# Varying a minibinder against acyloxyacyl hydrolase

The target was acyloxyacyl hydrolase from Acidithiobacillaceae.

Target sequence, possibly a single domain: MRYPFLSLCRPMLRSGSFIALSLLAPAAQAVQIMGNSAPYLSVGAGVFNLVGAVNAYGYNHTPAEINVEYQTGDKLYGIGFAWGLLANSDGGVDGYGGLYSNIALTPHWILTPLAALSGYRQGSSKDLGSTFLFRLELGLAYQLDNGSRVGLKIAHLSNGDLYARNPGENEVLLTYAFPLD

Starting minibinder: SNPTFRFFFDADGNLVAAELFDSDTDAVVARIINGPDGTATAELRDDDGFIVTLIMDADTHEITFELSPDPN

A model of the two together, with the target as the first chain:
Amino acid sequence: MRYPFLSLCRPMLRSGSFIALSLLAPAAQAVQIMGNSAPYLSVGAGVFNLVGAVNAYGYNHTPAEINVEYQTGDKLYGIGFAWGLLANSDGGVDGYGGLYSNIALTPHWILTPLAALSGYRQGSSKDLGSTFLFRLELGLAYQLDNGSRVGLKIAHLSNGDLYARNPGENEVLLTYAFPLD
Amino acid sequence: SNPTFRFFFDADGNLVAAELFDSDTDAVVARIINGPDGTATAELRDDDGFIVTLIMDADTHEITFELSPDPN
């Protein structure tokens, strides 16, 4: 059986910009914000600084990244807390914490938005114009029968133009998350 | 299952591909390809026998998702 391609949104990934995404679901299915669950640990791997703002500021390297993110099971109105760490192969490190949600698009497909505050140390990686940054994530994962989730995640770091320079960076990650009993 | 990540680099140290595979079965379940123009493609095999493809276009910054049958 073949179905048409799904085109979810057209985000603008620009330095200093926050992108508003439209959540789209088939007309026959209700989008549901998921409530309390087991807490999850998500491990991610992928690319840091994917198509940054016009290779601004002399850094045009796309290092590997590892990401680990803890997501609380207890939620208030479907909003939980998450915190995480990333490290890239150029020595950049970022720690972040913020709010997240799980949105069931289907019985198996889960959309996971996150908005967080972060502290960044560049090492030999990209100068992002400040230590303090905002982090936005959007994950799409398939939940397996055992409760684990295999997915893709996009992310953006920027300082929101709070500082003189706001280069920003974008990430694409493969994710594997599992419930913590 | 035992998920394992693998990274592939070019001579300059840029990540050109990453894989998530089940080390018990040696099956690649997800993959990223970072294209030379900065367009990224990622694939995820689901349990229903399909591949989800994400494309982040370097010029338009457009993100698209495609669902297609797994050829294997």

All structures and outcomes here are model predictions, and none has been checked by experiment.

## 1. I32F/N34W/G38F/D48F

The first variant, I32F/N34W/G38F/D48F, ranked far worse than the starting design. Binder I32, in strand 3, had rested against target V172, L173 and L174, while binder N34 and D48 had hydrogen-bonded to target T62 and Y142, respectively. With aromatic rings introduced, the binder could no longer be placed reliably. Crowding or lost hydrogen bonds may have contributed, but no single substitution could be blamed.

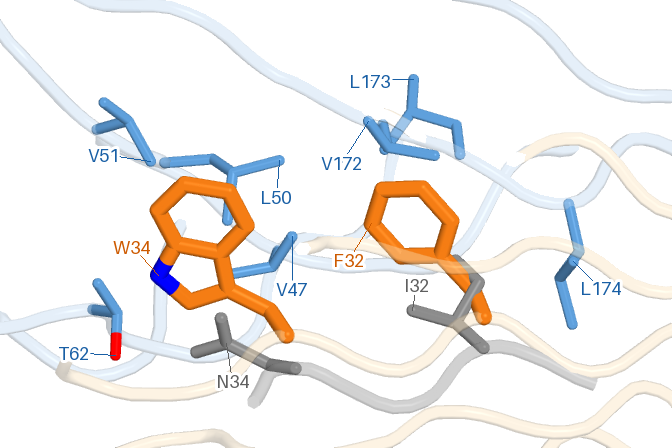
I32F and N34W overlaid on the earlier pose near target T62, V172 and L174, with old side chains gray, new ones orange and target residues blue. In every panel, a dashed line is a polar contact in that particular model; the discussion ignores those that don't recur across predictions.

## 2. F9K/A18M/L44N/F65M

F9K/A18M/L44N/F65M was far inferior by the score and left the binding geometry uncertain. Binder L44, in strand 4, had covered target W109, V150, G151 and L152, while binder F9 had met target A64 and binder F65 target L140. Polar asparagine and charged lysine probably suited these greasy surfaces poorly, though neither was tested alone.

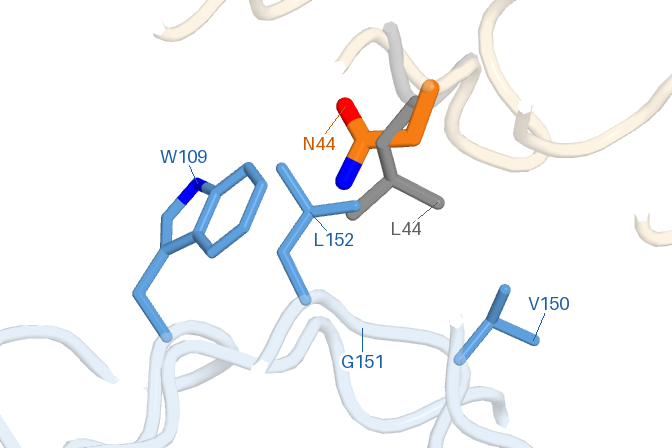
L44N overlaid on the earlier pose beside target W109, V150, G151 and L152.

## 3. N14D

With N14D alone, the modelled interface deteriorated sharply. This binder loop asparagine had leaned on target H61 and hydrogen-bonded to both H61 and T62; the variant found no dependable placement. Aspartate is similar in size, but it is negatively charged and cannot donate a side-chain hydrogen bond. Either difference could have disrupted the network.

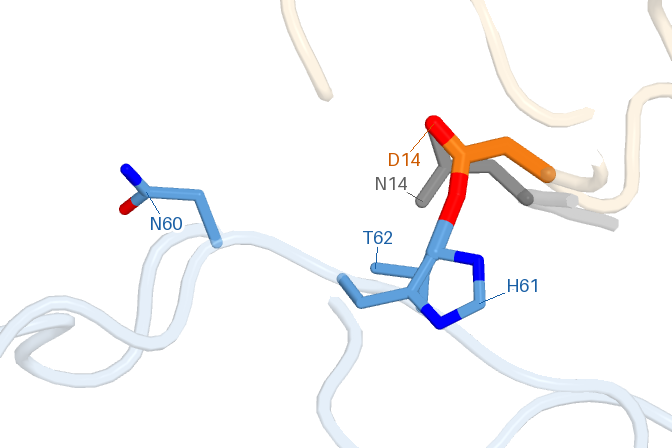
N14D beside target N60, H61 and T62.

## 4. P3F/N14E

P3F/N14E ranked far worse, so the starting sequence remained the working design. Binder P3, in strand 1, had touched target Y176, but the new complex was too uncertain to show what replaced that contact. Another acidic residue at position 14 was a plausible cause, although this pair could not separate the effects.

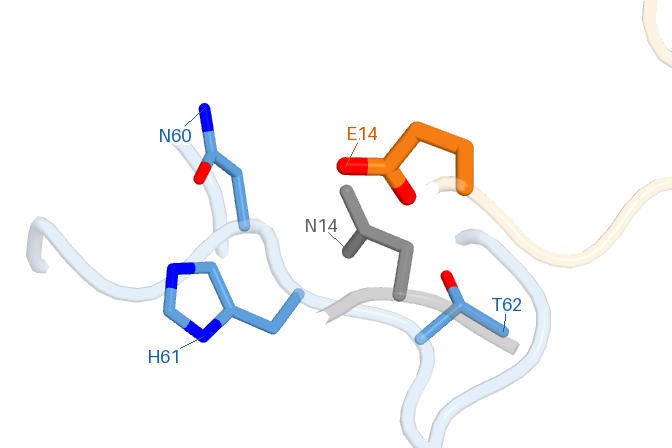
N14E near target N60, H61 and T62.

## 5. P3F/S68A

P3F/S68A ranked better and became the working design. Where proline had reached only target Y176, binder F3 also met L144 and V150. Elsewhere, binder L20 gained contact with target V150, and binder M56 with target N170. Position 68 had no lasting target contact in either form, so broader hydrophobic coverage was a reasonable explanation, though the gain belonged to the pair.

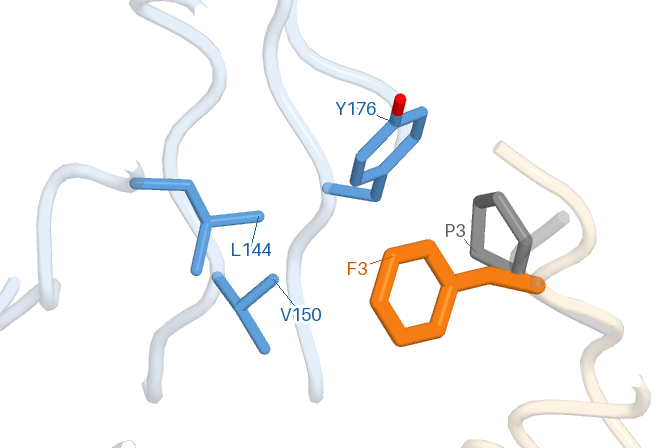
P3F among target L144, V150 and Y176, with the old binder overlaid on the new pose.

## 6. D12H/D47V/L54I/I55Y

D12H/D47V/L54I/I55Y was predicted to bind much more weakly. The substituted loop positions, 12 and 47, kept their contacts, and position 55 still had no stable partner. In strand 5, binder residue 54 exchanged target I154 and V172 for L152. The binder shifted, losing its recently gained contacts from F3 to target L144, L20 to target V150 and M56 to target N170, which suggested a poorer fit across the sheet.

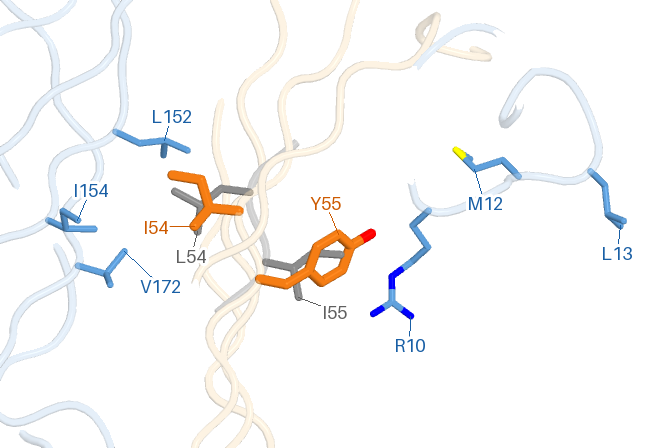
L54I and I55Y with target L13, L152, I154 and V172.

## 7. N14E

On its own, N14E was far inferior by the score. The binder's asparagine had engaged target H61 and T62, whereas glutamate yielded no trustworthy arrangement. Both a shorter and a longer acid had now fared badly, pointing to charge or the missing amide more than to length.

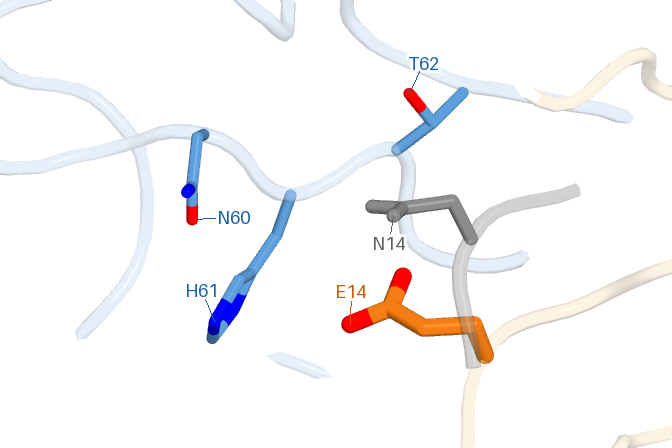
N14E alongside target N60, H61 and T62.

## 8. S1D/T4S/A27E/M56F

The modelled interface improved with S1D/T4S/A27E/M56F, and all four were carried forward. Binder S1 had only brushed target Y176; D1 made a backbone hydrogen bond to it and also bonded to target N146. In strand 5, F56 kept methionine's contacts with target L50, N170 and V172 but lost I154. Positions 4 and 27 had no consistent partners.

Binder L20 also reached target L174, while binder G13 lost a backbone hydrogen bond to target H61. A better-anchored N-terminus may have helped, but no substitution was isolated.

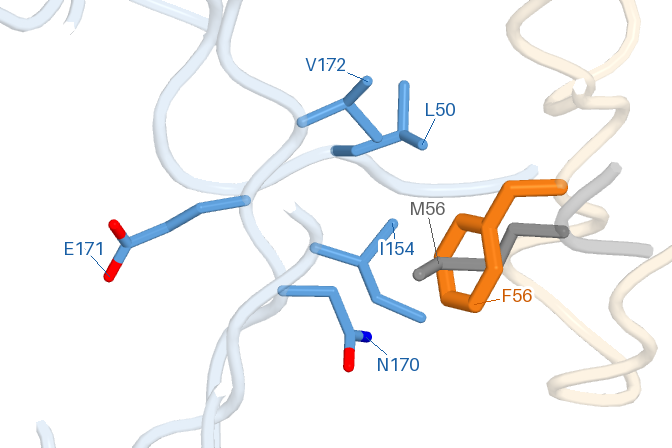
M56F among target L50, I154, N170 and V172.

## 9. H61S

H61S, in the binder's strand 6, was superior by the score and joined the working design. Both histidine and serine only grazed target N170, so local contacts did not explain the gain. The binder did shift: its A58 formed a backbone-to-backbone hydrogen bond with target G52, and its F65 reached target L6. The smaller side chain may have allowed this resettling.

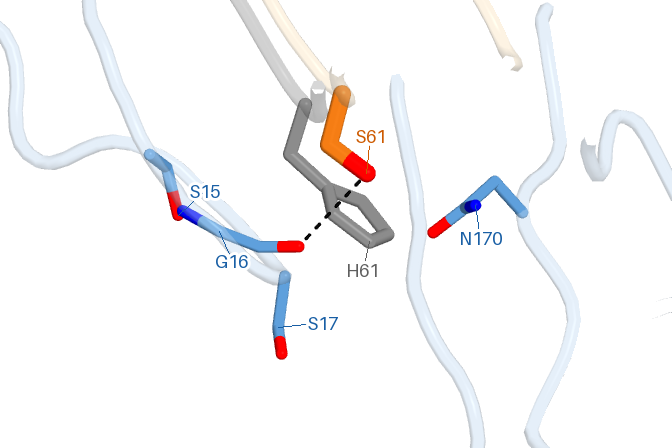
Binder H61S near target S15, G16, S17 and N170.

## 10. N14S/D59N/T60F/E66L

N14S/D59N/T60F/E66L ranked far worse. In a binder loop, F60 found target V51, I154 and N170, where threonine had made no lasting contact. Meanwhile, binder F56 traded target N170 for I154, and binder L20 and L54 lost target V150 and I154, respectively. Binder S14 still hydrogen-bonded to the target loop but no longer rested on its H61. The missing amide or competition from the new ring could have outweighed the added contacts.

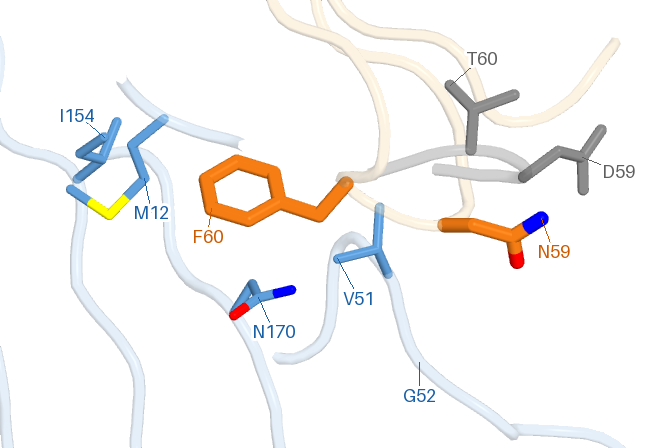
T60F and D59N near target V51, G52, I154 and N170, with the old binder overlaid on the new pose.

## 11. L15F

L15F was predicted to bind much more weakly. Like leucine, phenylalanine in this binder loop touched target G46, V47 and A64, but the backbone hydrogen bond to target T62 disappeared. So did the bond from binder D12 to target H61. The larger ring probably displaced the loop, a cost that new contacts from binder F5 and F7 did not offset.

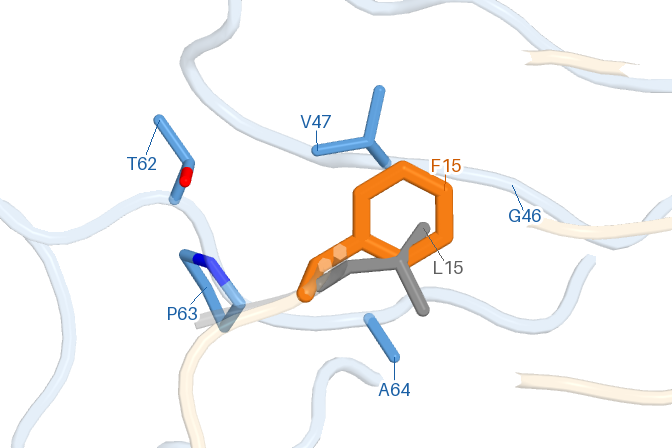
L15F beside target G46, V47, T62 and A64.

## 12. A30I/F50L

With A30I/F50L, the modelled interface deteriorated greatly. Binder position 30, in strand 3, kept target L174, and the leucine at binder position 50 newly reached target W109. However, binder A42 lost target L152, and binder L44 lost both G151 and L152. Branched isoleucine may have lifted neighbouring strand 4, though F50L could also have contributed.

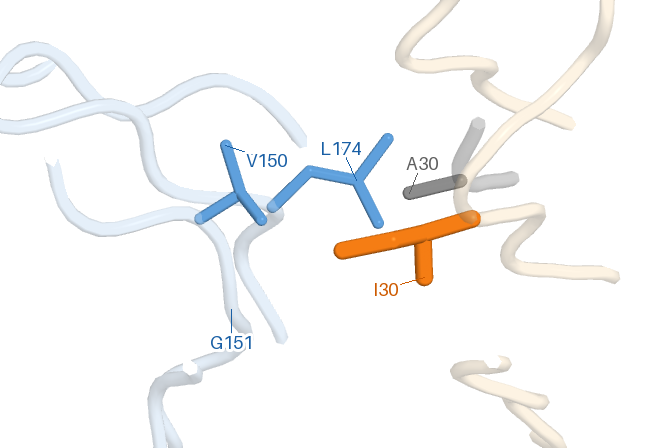
A30I near target V150, G151 and L174.

## 13. F50I/F56R

F50I/F56R ranked far worse and gave no reliable binding arrangement. Binder F50 had lacked a stable target partner, whereas F56 had sat against target L50, N170 and V172. Burying arginine's charge in that largely nonpolar patch would probably be costly, but the substitutions were only tested together.

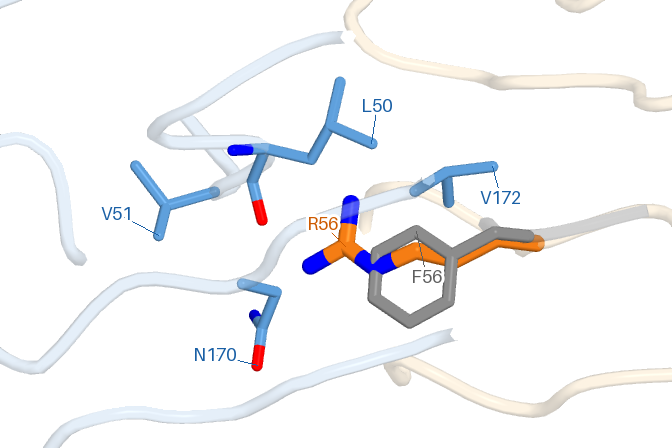
F56R overlaid on the earlier pose near target L50, V51, N170 and V172.

## 14. A30M/E43S/S61H/I63W

A30M/E43S/S61H/I63W was far inferior by the score. Binder M30 reached beyond target L174 to V150, G151 and L152. In strand 6, W63 added target V172 to the existing I154 contact, while binder F56 lost V172 and binder F65 lost target L6. The larger side chains may have competed with their neighbours, and the variant also reversed the favorable H61S.

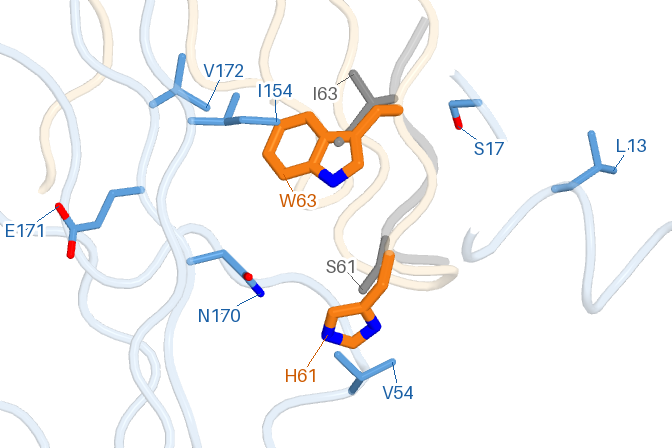
I63W and S61H near target S17, I154, N170 and V172.

## 15. L44F

L44F ranked worse, a milder setback than the other losses, and was not kept. The strand 4 phenylalanine retained target W109 and V150 and gained Y142, but gave up G151 and L152. Binder F3, L20 and F65 also lost contacts. The flat ring preserved hydrophobic character but apparently fitted less well than leucine.

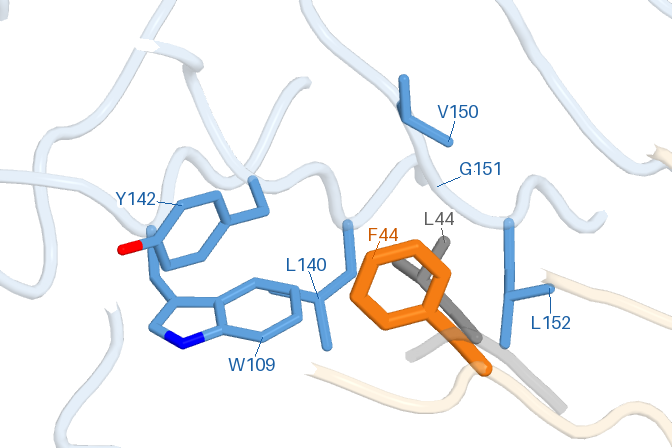
L44F among target W109, Y142, V150, G151 and L152.

## The final design

The best design came from variant 9 and ranked far better than the start. It carried S1D/P3F/T4S/A27E/M56F/H61S/S68A.

Final sequence: DNFSFRFFFDADGNLVAAELFDSDTDEVVARIINGPDGTATAELRDDDGFIVTLIFDADTSEITFELAPDPN

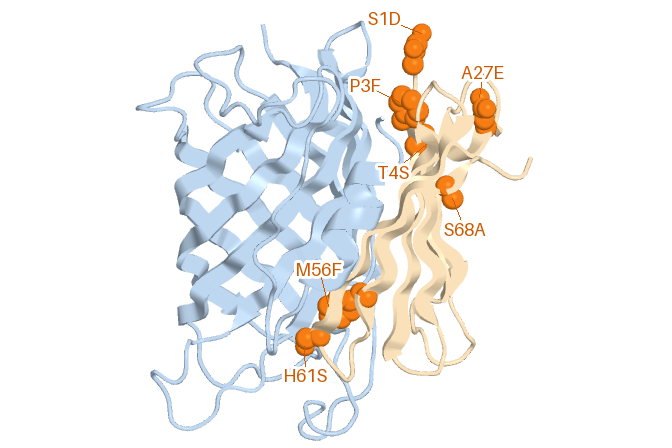
The final complex, with the target pale blue, the binder pale orange and side chains that differ from the start as orange spheres.

## What this target wants from a binder

The predictions favored a broad hydrophobic sheet laid against the target's strands. Aromatic binder residues F3, F5 and F7 covered a stretch including target Y176, V43 and I66. Aliphatic I32 and L44 met the patches around target L174 and W109, and binder F56 sat by target L50 and V172. Leucine was preferred to phenylalanine at position 44, and serine to histidine at 61. Small alanine appeared safest at 30, although larger residues were only tried in combinations.

The predictions also favored an intact polar anchor at target H61 and T62, with asparagine at binder position 14 and leucine at 15. They argued against acids at 14 and a bulky ring at 15, and less directly against polar or charged residues at 9, 44 and 56. Extra bulk was generally unfavorable when its new contacts came at the expense of established packing or backbone hydrogen bonds.